The binder covers a patch of β-sheet on a YwpF-like protein from Bacillales. Leucines and isoleucines make much of this surface hydrophobic, with glutamates, lysines and an arginine set among and around them.

Target sequence: MKSFRLCSLTVFTEANNQTTKHDIPLFEGLIINKENPNDHWLIEGLIEKGLFQFFNSLKEKNETMLVEAAITSKDNPPASFVAKVRIIKLINDHLQLLLEAKRLTRKDTFSEIILKDLIDRGISGENLLKDFKRIKKERGVEFRKLVENDIKEMKEKNYF

Starting minibinder, 63 residues: MDKAHYYFGLSAYLQFVENESPIKELRKHLKSRGIKVKVSDKELLKIAKKYKVDHEAFVKYFQ

The two are predicted to dock like this:
């Protein structure tokens, strides 16, 4: 087990075939690698009270979400996870959030998958760079297809 | 330190107790909060399992 500072948290939700990006401000952040064979992580944040309905709704529906986290430093490339809300608890004026998560493929592996897909589709030059950056940033339908099996697995398994 | 910041992190570390908790990291976190733990690793795991969701009771055990 290794614990790290969680420096940023982004959650991607889907409604009506549209992906919405939610940047979650953190008062405090902690991320833990369980170092188990299934690559399970825990993500804890102390966040503003106004986010209660958002995360509680995700918890009540047992929704799996895509998550992006900057670990140790804001300057580090974000890591990608599929996650579910385990705990959402109001403490005074703050909200305690605990996510159970599975690390999606290492970032360099996702980069290779995206590039290979674009190259196989005949995209080259400046358009290759533009499409690569867009797919990585947006976490839209194209990205979700690449991680579809991980999303299904997370919905079906109880990691706690 | 307010209540929310004081208990921050504890839920994450207590989630390990049922699946081979790394006691070293739990002890380190409790030390950072000024909580003295003078029980064996076996006893600490037992207490952590008992108060997994009641963090206030967990901390009070050592006061």
């Amino acid at each position: 087990m290794k614990s790290f500072r969680l420096c940023s948290l982004t959650v991607f939700t889907e409604a009506n075939n549209q992906t919405t990006k939610h940047d979650i401000p953190l008062f405090e952040g902690l991320i833990i690698n369980k170092e188990n064979p299934n690559d399970h992580w825990l993500i804890e944040g102390l966040i503003e009270k106004g986010l209660f309905q958002f995360f509680n709704s995700l918890k009540e529906k047992n929704e799996t979400m895509l998550v992006e986290a900057a670990i140790t430093s804001k300057d580090n490339p974000p890591a990608s996870f599929v996650a579910k809300v385990r705990i959402i608890k109001l403490i005074n004026d703050h909200l305690q959030l605990l996510l159970e998560a599975k690390r999606l493929t290492r970032k360099d592996t996702f980069s290779e998958i995206i590039l290979k897909d674009l190259i196989d589709r005949g995209i080259s030059g400046e358009n290759l760079l533009k499409d690569f950056k867009r797919i990585k940033k947006e976490r839209g339908v194209e990205f979700r297809k690449l991680v579809e099996n991980d999303i299904k697995e997370m919905k079906e398994k109880n990691y706690f | 330190m307010d209540k929310a910041h004081y208990y921050f992190g504890l839920s994450a570390y207590l989630q390990f107790v049922e699946n081979e908790s790394p006691i070293k990291e739990l002890r380190k976190h409790l030390k950072s909060r000024g909580i003295k733990v003078k029980v064996s690793d076996k006893e600490l795991l037992k207490i952590a399992k008992k108060y997994k969701v009641d963090h206030e009771a967990f901390v009070k055990y050592f006061q």

At the start, the binder's first helix lies against target L46, I91 and H94. The following loop places binder F8 on the strands bearing target L30 and E44, and the second helix continues across target I32 and L42 toward the target's M1 and K34.

Nothing here is measured at the bench: every structure and every effect on binding is computed. Each trial makes one or more changes to the reference, meaning the best design so far, and is compared with it. Changes are always in the binder, and target residues are marked as such.

## Trial 1: G9H

G9H is predicted to impair binding. G9 sits in the loop between the first two helices, where its backbone hydrogen-bonds to target E44. With histidine there, the binder cannot be placed reliably. Glycine takes little room and allows unusual backbone angles, and either property may matter in this loop.

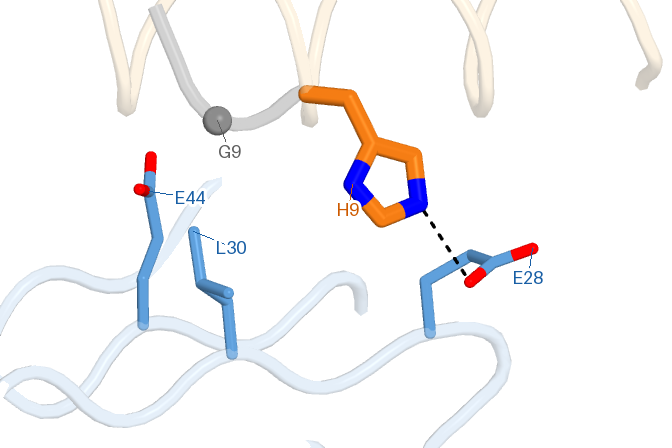
G9H beside target E28, L30 and E44, with the old residue in gray, the new one in orange and target residues in blue. Throughout, dashed lines are the polar contacts of just the one model drawn; the description keeps to bonds found in a majority of the models.

## Trial 2: F8L

With F8L, computed binding goes down. The phenylalanine in the same loop spreads over target E28, G29, L30, E44, G45 and L46, whereas the leucine variant has no well-defined position. Glycines in a sheet leave a shallow floor, which a flat ring probably covers better than a branched side chain. F8 stays.

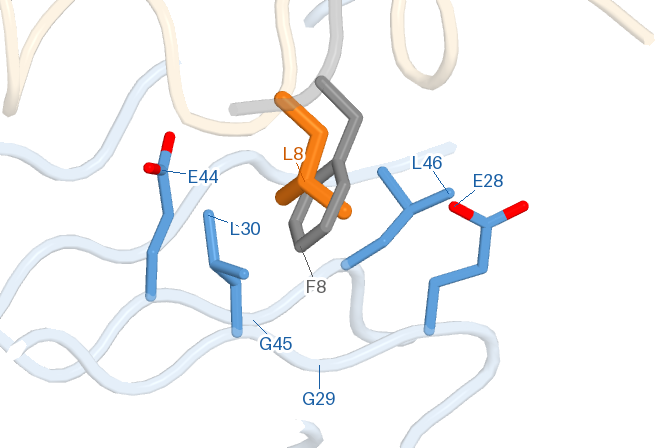
F8L over target E28, G29, L30, E44, G45 and L46.

## Trial 3: D2A

The calculation disfavors D2A. D2, just ahead of the first helix, only grazes target H94, yet the binder's placement becomes uncertain without it. So slight a contact does not explain the result.

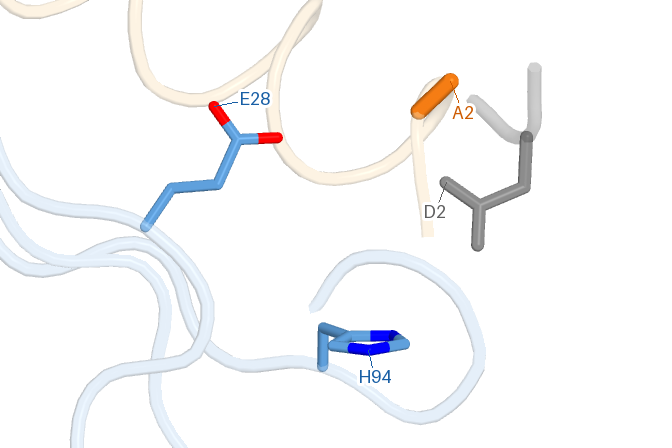
D2A near target E28 and H94, with the variant superimposed on the reference pose.

## Trial 4: P22D+V53D

P22D+V53D greatly improves the modelled interface. In the third helix, D22 keeps the proline's contact with target M1 and adds a salt bridge to target K34. Loop position 53 has no persistent target contact before or after. Elsewhere, binder F16 gains a backbone hydrogen bond to target K34 and contacts with target H40 and W41, while binder Q15 leaves target L98.

The new charge pair is a plausible contributor, but neither change is tested alone. Both are carried into the new reference.

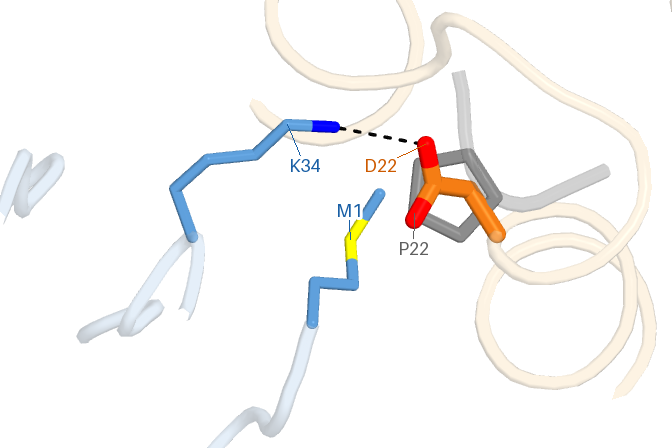
P22D with target M1 and K34.

## Trial 5: Q15L

Computed binding goes up with Q15L. In the reference, this second-helix glutamine rests against target L42 and R86 and hydrogen-bonds to the arginine. Leucine keeps both neighbors without that bond, and the backbone bond from binder F16 to target K34 also disappears. A nonpolar side chain may suit target L42 and the arginine's hydrocarbon stem well enough to outweigh these losses. L15 joins the reference.

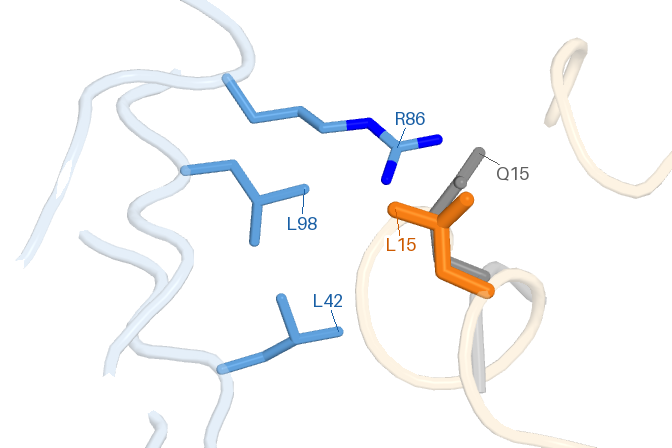
Q15L with target L42, R86 and L98.

## Trial 6: F8R+Y13E

The modelled interface deteriorates sharply with F8R+Y13E. F8 covers the floor around target G29 and G45, while Y13, in the second helix, lies against target M1, S3, L30 and I32 and hydrogen-bonds to the serine. The variant finds no dependable docking position. Replacing rings with charges on largely nonpolar surface is probably costly, though the share of each change is unknown.

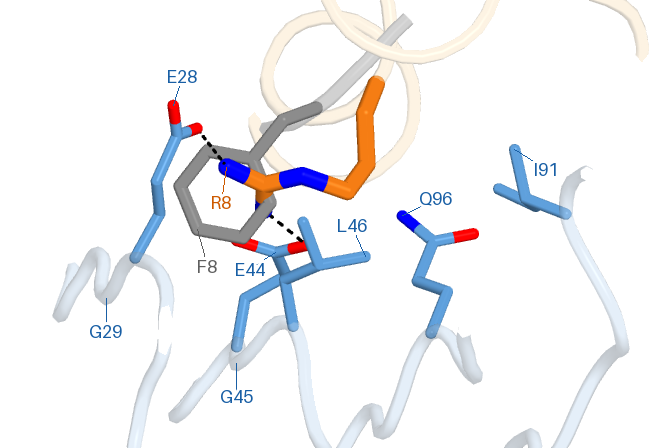
F8R amid target E28, G29, E44, G45 and L46.

## Trial 7: H5N

H5N lowers computed binding. The first-helix histidine leans on target E28 and L46, which the smaller asparagine hardly reaches. Binder A4 also loses target H94, and binder R33 loses its salt bridge to target E28. New contacts from binder L15 to target L98 and from the F16 backbone to target K34 evidently do not compensate. The histidine ring may help seat this helix, and it is retained.

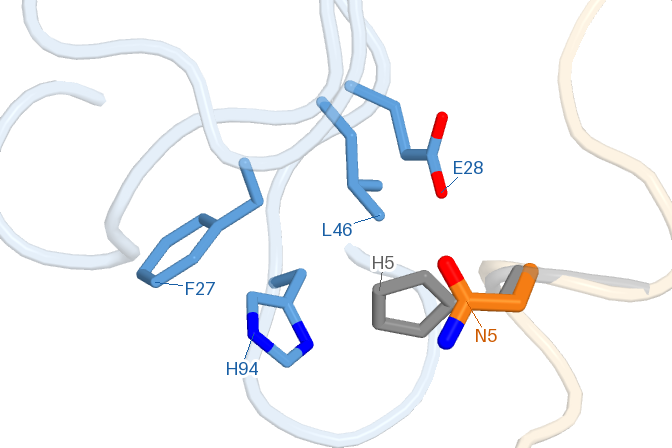
H5N near target F27, E28, L46 and H94.

## Trial 8: K3R+A4L

K3R+A4L is disfavored by the calculation. In the reference, K3 touches target I91 and A4 nestles among target L46, I91 and H94. Neither replacement holds a lasting contact, and binder H5 loses target L46. The first helix seems to sit less closely on the sheet, although this trial cannot say which change is responsible.

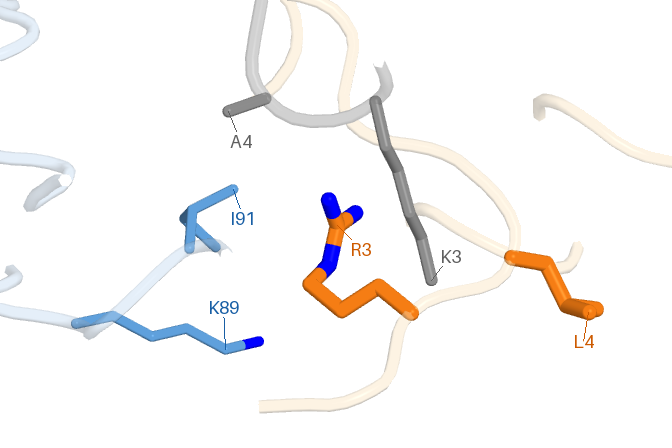
K3R+A4L near target K89 and I91, with the reference binder overlaid on the new pose.

## Trial 9: A4M+A12F

Computed binding falls steeply with A4M+A12F. Both alanines face the sheet: A4 meets target L46, I91 and H94, and A12, in the second helix, touches target L42 and hydrogen-bonds through its backbone to target E44. The variant's placement is too uncertain to assign contacts. Large hydrophobic groups may hold the helices off the surface, but the two effects cannot be separated.

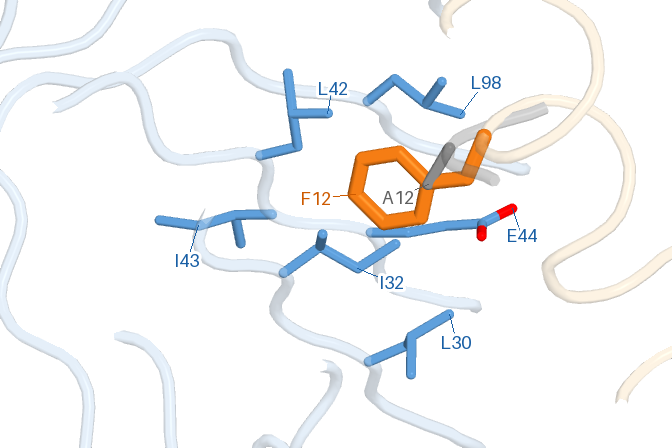
A12F among target L30, I32, L42, E44 and L98.

## Trial 10: S11Y+F16W

S11Y+F16W is predicted to impair binding severely. Both positions lie in the second helix. S11 hydrogen-bonds to target Q96, whereas tyrosine rests on and bonds to target E44. F16 reaches target M1, I32, K34, H40, W41 and L42, of which tryptophan keeps only K34 and H40.

Binder A4, H5 and A12 also lose interactions, with target H94, E28 and E44 respectively. Such scattered losses suggest that the combined bulk shifts the whole binder.

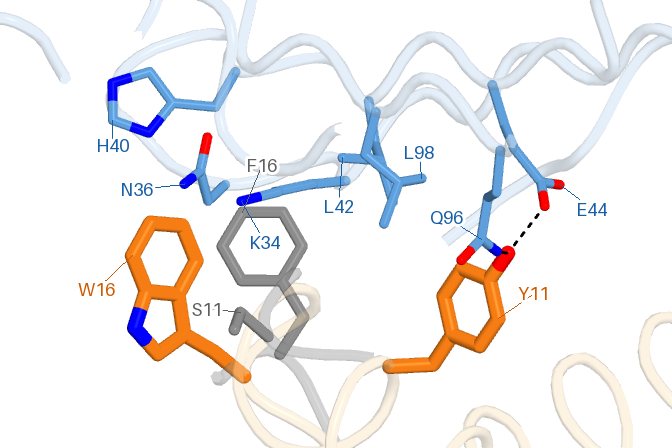
S11Y+F16W near target K34, H40, L42, E44 and Q96, with the reference binder overlaid on the new pose.

## Trial 11: L10E

The calculation strongly disfavors L10E. Leucine and glutamate alike only brush target E44 from this second-helix position. Other contacts are reshuffled, with some gained, but the binder loses its A12 backbone bond to target E44 and its R33 salt bridge to target E28. The direct contacts do not account for so large an effect. Repulsion from target E44 or poorer packing within the binder are possible causes.

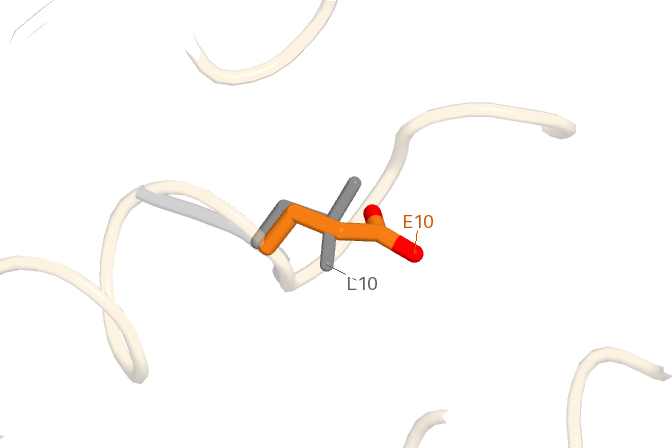
L10E, with no target residue near enough to be drawn.

## Trial 12: A4I

With A4I, the modelled interface deteriorates. Isoleucine touches target L46, I91 and H94 just as alanine does, while binder K3 loses target I91. The extra hydrocarbon finds no new partner and may nudge the helix aside. This single change agrees with the paired trials that put leucine or methionine here.

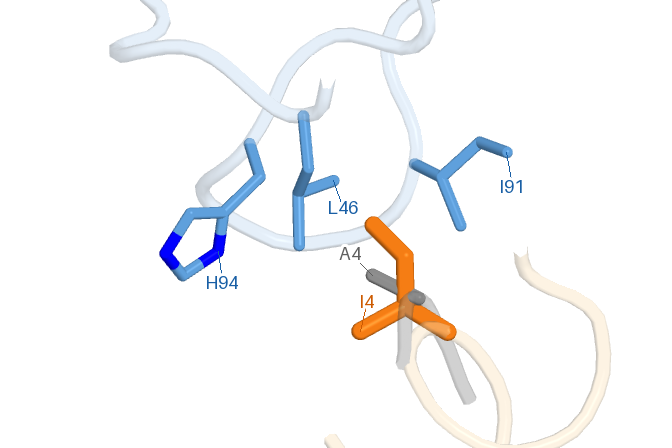
A4I against target L46, I91 and H94.

## Trial 13: F16A

F16A is predicted to improve binding. Alanine keeps target M1 and I32 but gives up target K34, H40, W41 and L42. Nearby, binder L15 gains target L98, and binder A12 shifts its packing from target L42 to E44. A hydrogen bond from binder E25 to target S3 and the salt bridge from binder R33 to target E28 are lost, and binder K52 approaches the like-charged target R86.

These contacts do not readily explain the gain. Perhaps a small side chain lets the second helix settle more comfortably; a residue that touches much of the target need not be helping. A16 becomes part of the reference.

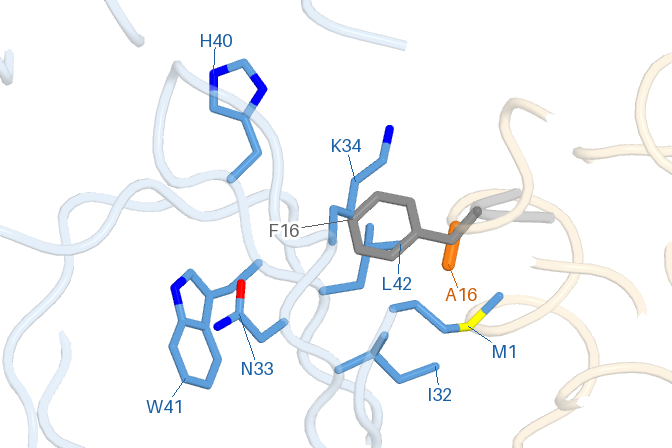
F16A with target M1, I32, K34, H40, W41 and L42.

## Trial 14: A4E

A4E leaves computed binding about the same. Glutamate retains target L46, I91 and H94 and adds hydrogen bonds to target N92 and H94. Size alone therefore cannot explain the earlier results at this position. The polar tip may repay the cost of a longer side chain in a way that hydrocarbon cannot. The reference keeps A4.

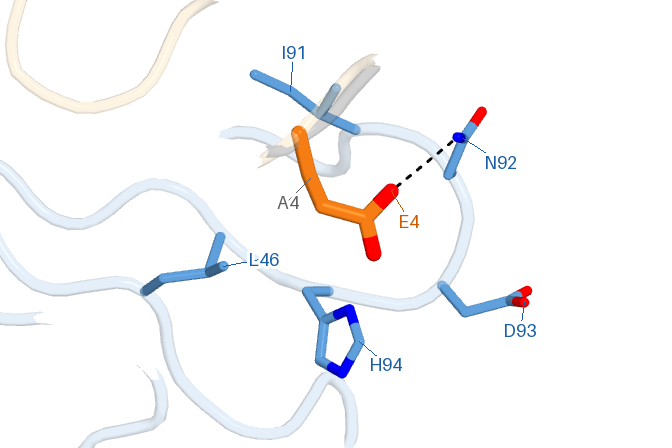
A4E with target L46, I91, N92 and H94.

## Trial 15: K3R+F8Y

The calculation is essentially indifferent to K3R+F8Y. Arginine touches target I91 as lysine does. Tyrosine stays on target E28, G29, L30 and L46, trading contact with target E44 and G45 for hydrogen bonds to the backbone of target G29 and L30. Unless the changes offset each other, position 8 accepts either ring, and A4L is the likelier source of the loss in trial 8. Neither change is carried forward.

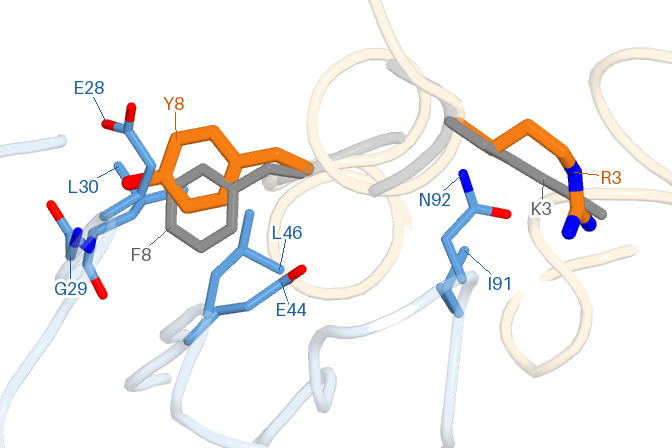
K3R+F8Y with target E28, G29, L30, L46 and I91.

## Trial 16: H5G+Y7K

Computed binding drops with H5G+Y7K. Glycine gives up the histidine's hold on target E28 and L46, and lysine loses the tyrosine's faint contact with target E44. The first helix appears to reposition: binder K3 and A4 leave target I91, and A4 also leaves target L46. The binder's own M1 now meets target L46 and H94, and its Y6 hydrogen-bonds to target E44. The result fits that of H5N, though Y7K may contribute.

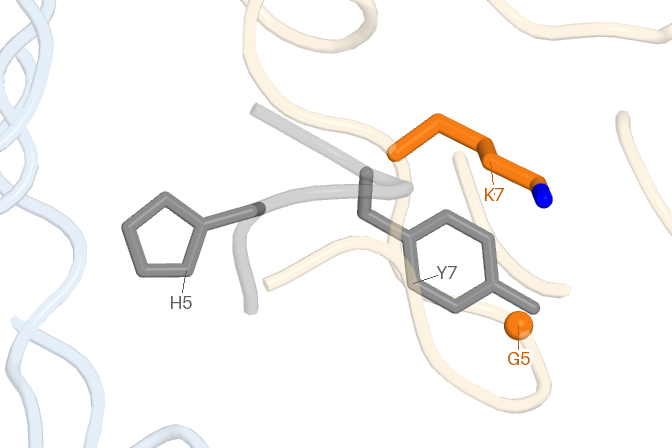
H5G+Y7K, with the reference binder overlaid on the new pose and no target residue near enough to be drawn.

## The resulting design

The best design of the series is the reference from trial 13, P22D+V53D+Q15L+F16A, whose predicted binding is far better than that of the start.

Its sequence: MDKAHYYFGLSAYLLAVENESDIKELRKHLKSRGIKVKVSDKELLKIAKKYKDDHEAFVKYFQ

Its interface is modelled with confidence and includes salt bridges from binder E18, D53 and E56 to target K34, R86 and K89, respectively. D22 now hydrogen-bonds to the backbone of target M1 and no longer pairs with target K34, so the contacts of a retained residue can shift as the design changes around it.

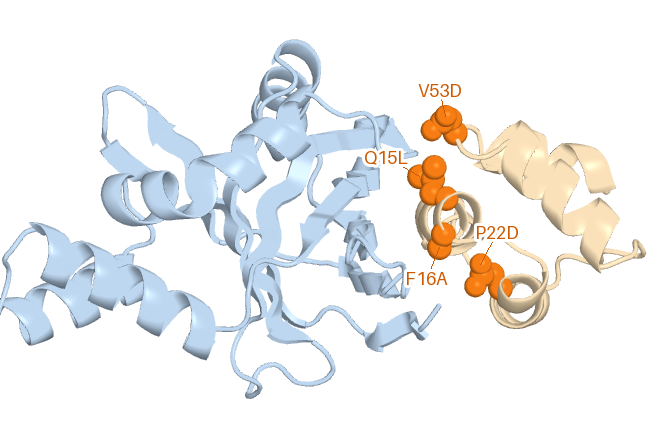
The final complex, with the target in pale blue, the binder in pale orange and side chains that differ from the start as orange spheres.

## What this target wants

The predictions favor an aromatic ring at binder position 8, over target G29 and G45, with phenylalanine or apparently tyrosine serving. Beside it they prefer G9, H5 against target E28 and L46, and alanine or a hydrogen-bonding glutamate at position 4. Along the second helix, they favor leucine at 15, against target L42, R86 and L98, and alanine at 16. The small polar S11, small A12 and aromatic Y13 also carry the modelled interface, though each is changed only in a pair. Aspartates at 22 and 53 are favored together, near the target's basic residues.

The calculation argues against larger hydrophobic residues at position 4, losing the ring at 5 or 8, and the paired changes that add bulk to the second helix's contact face. It also favors keeping D2 and L10, whose tested replacements lower computed binding even though both residues scarcely meet the target.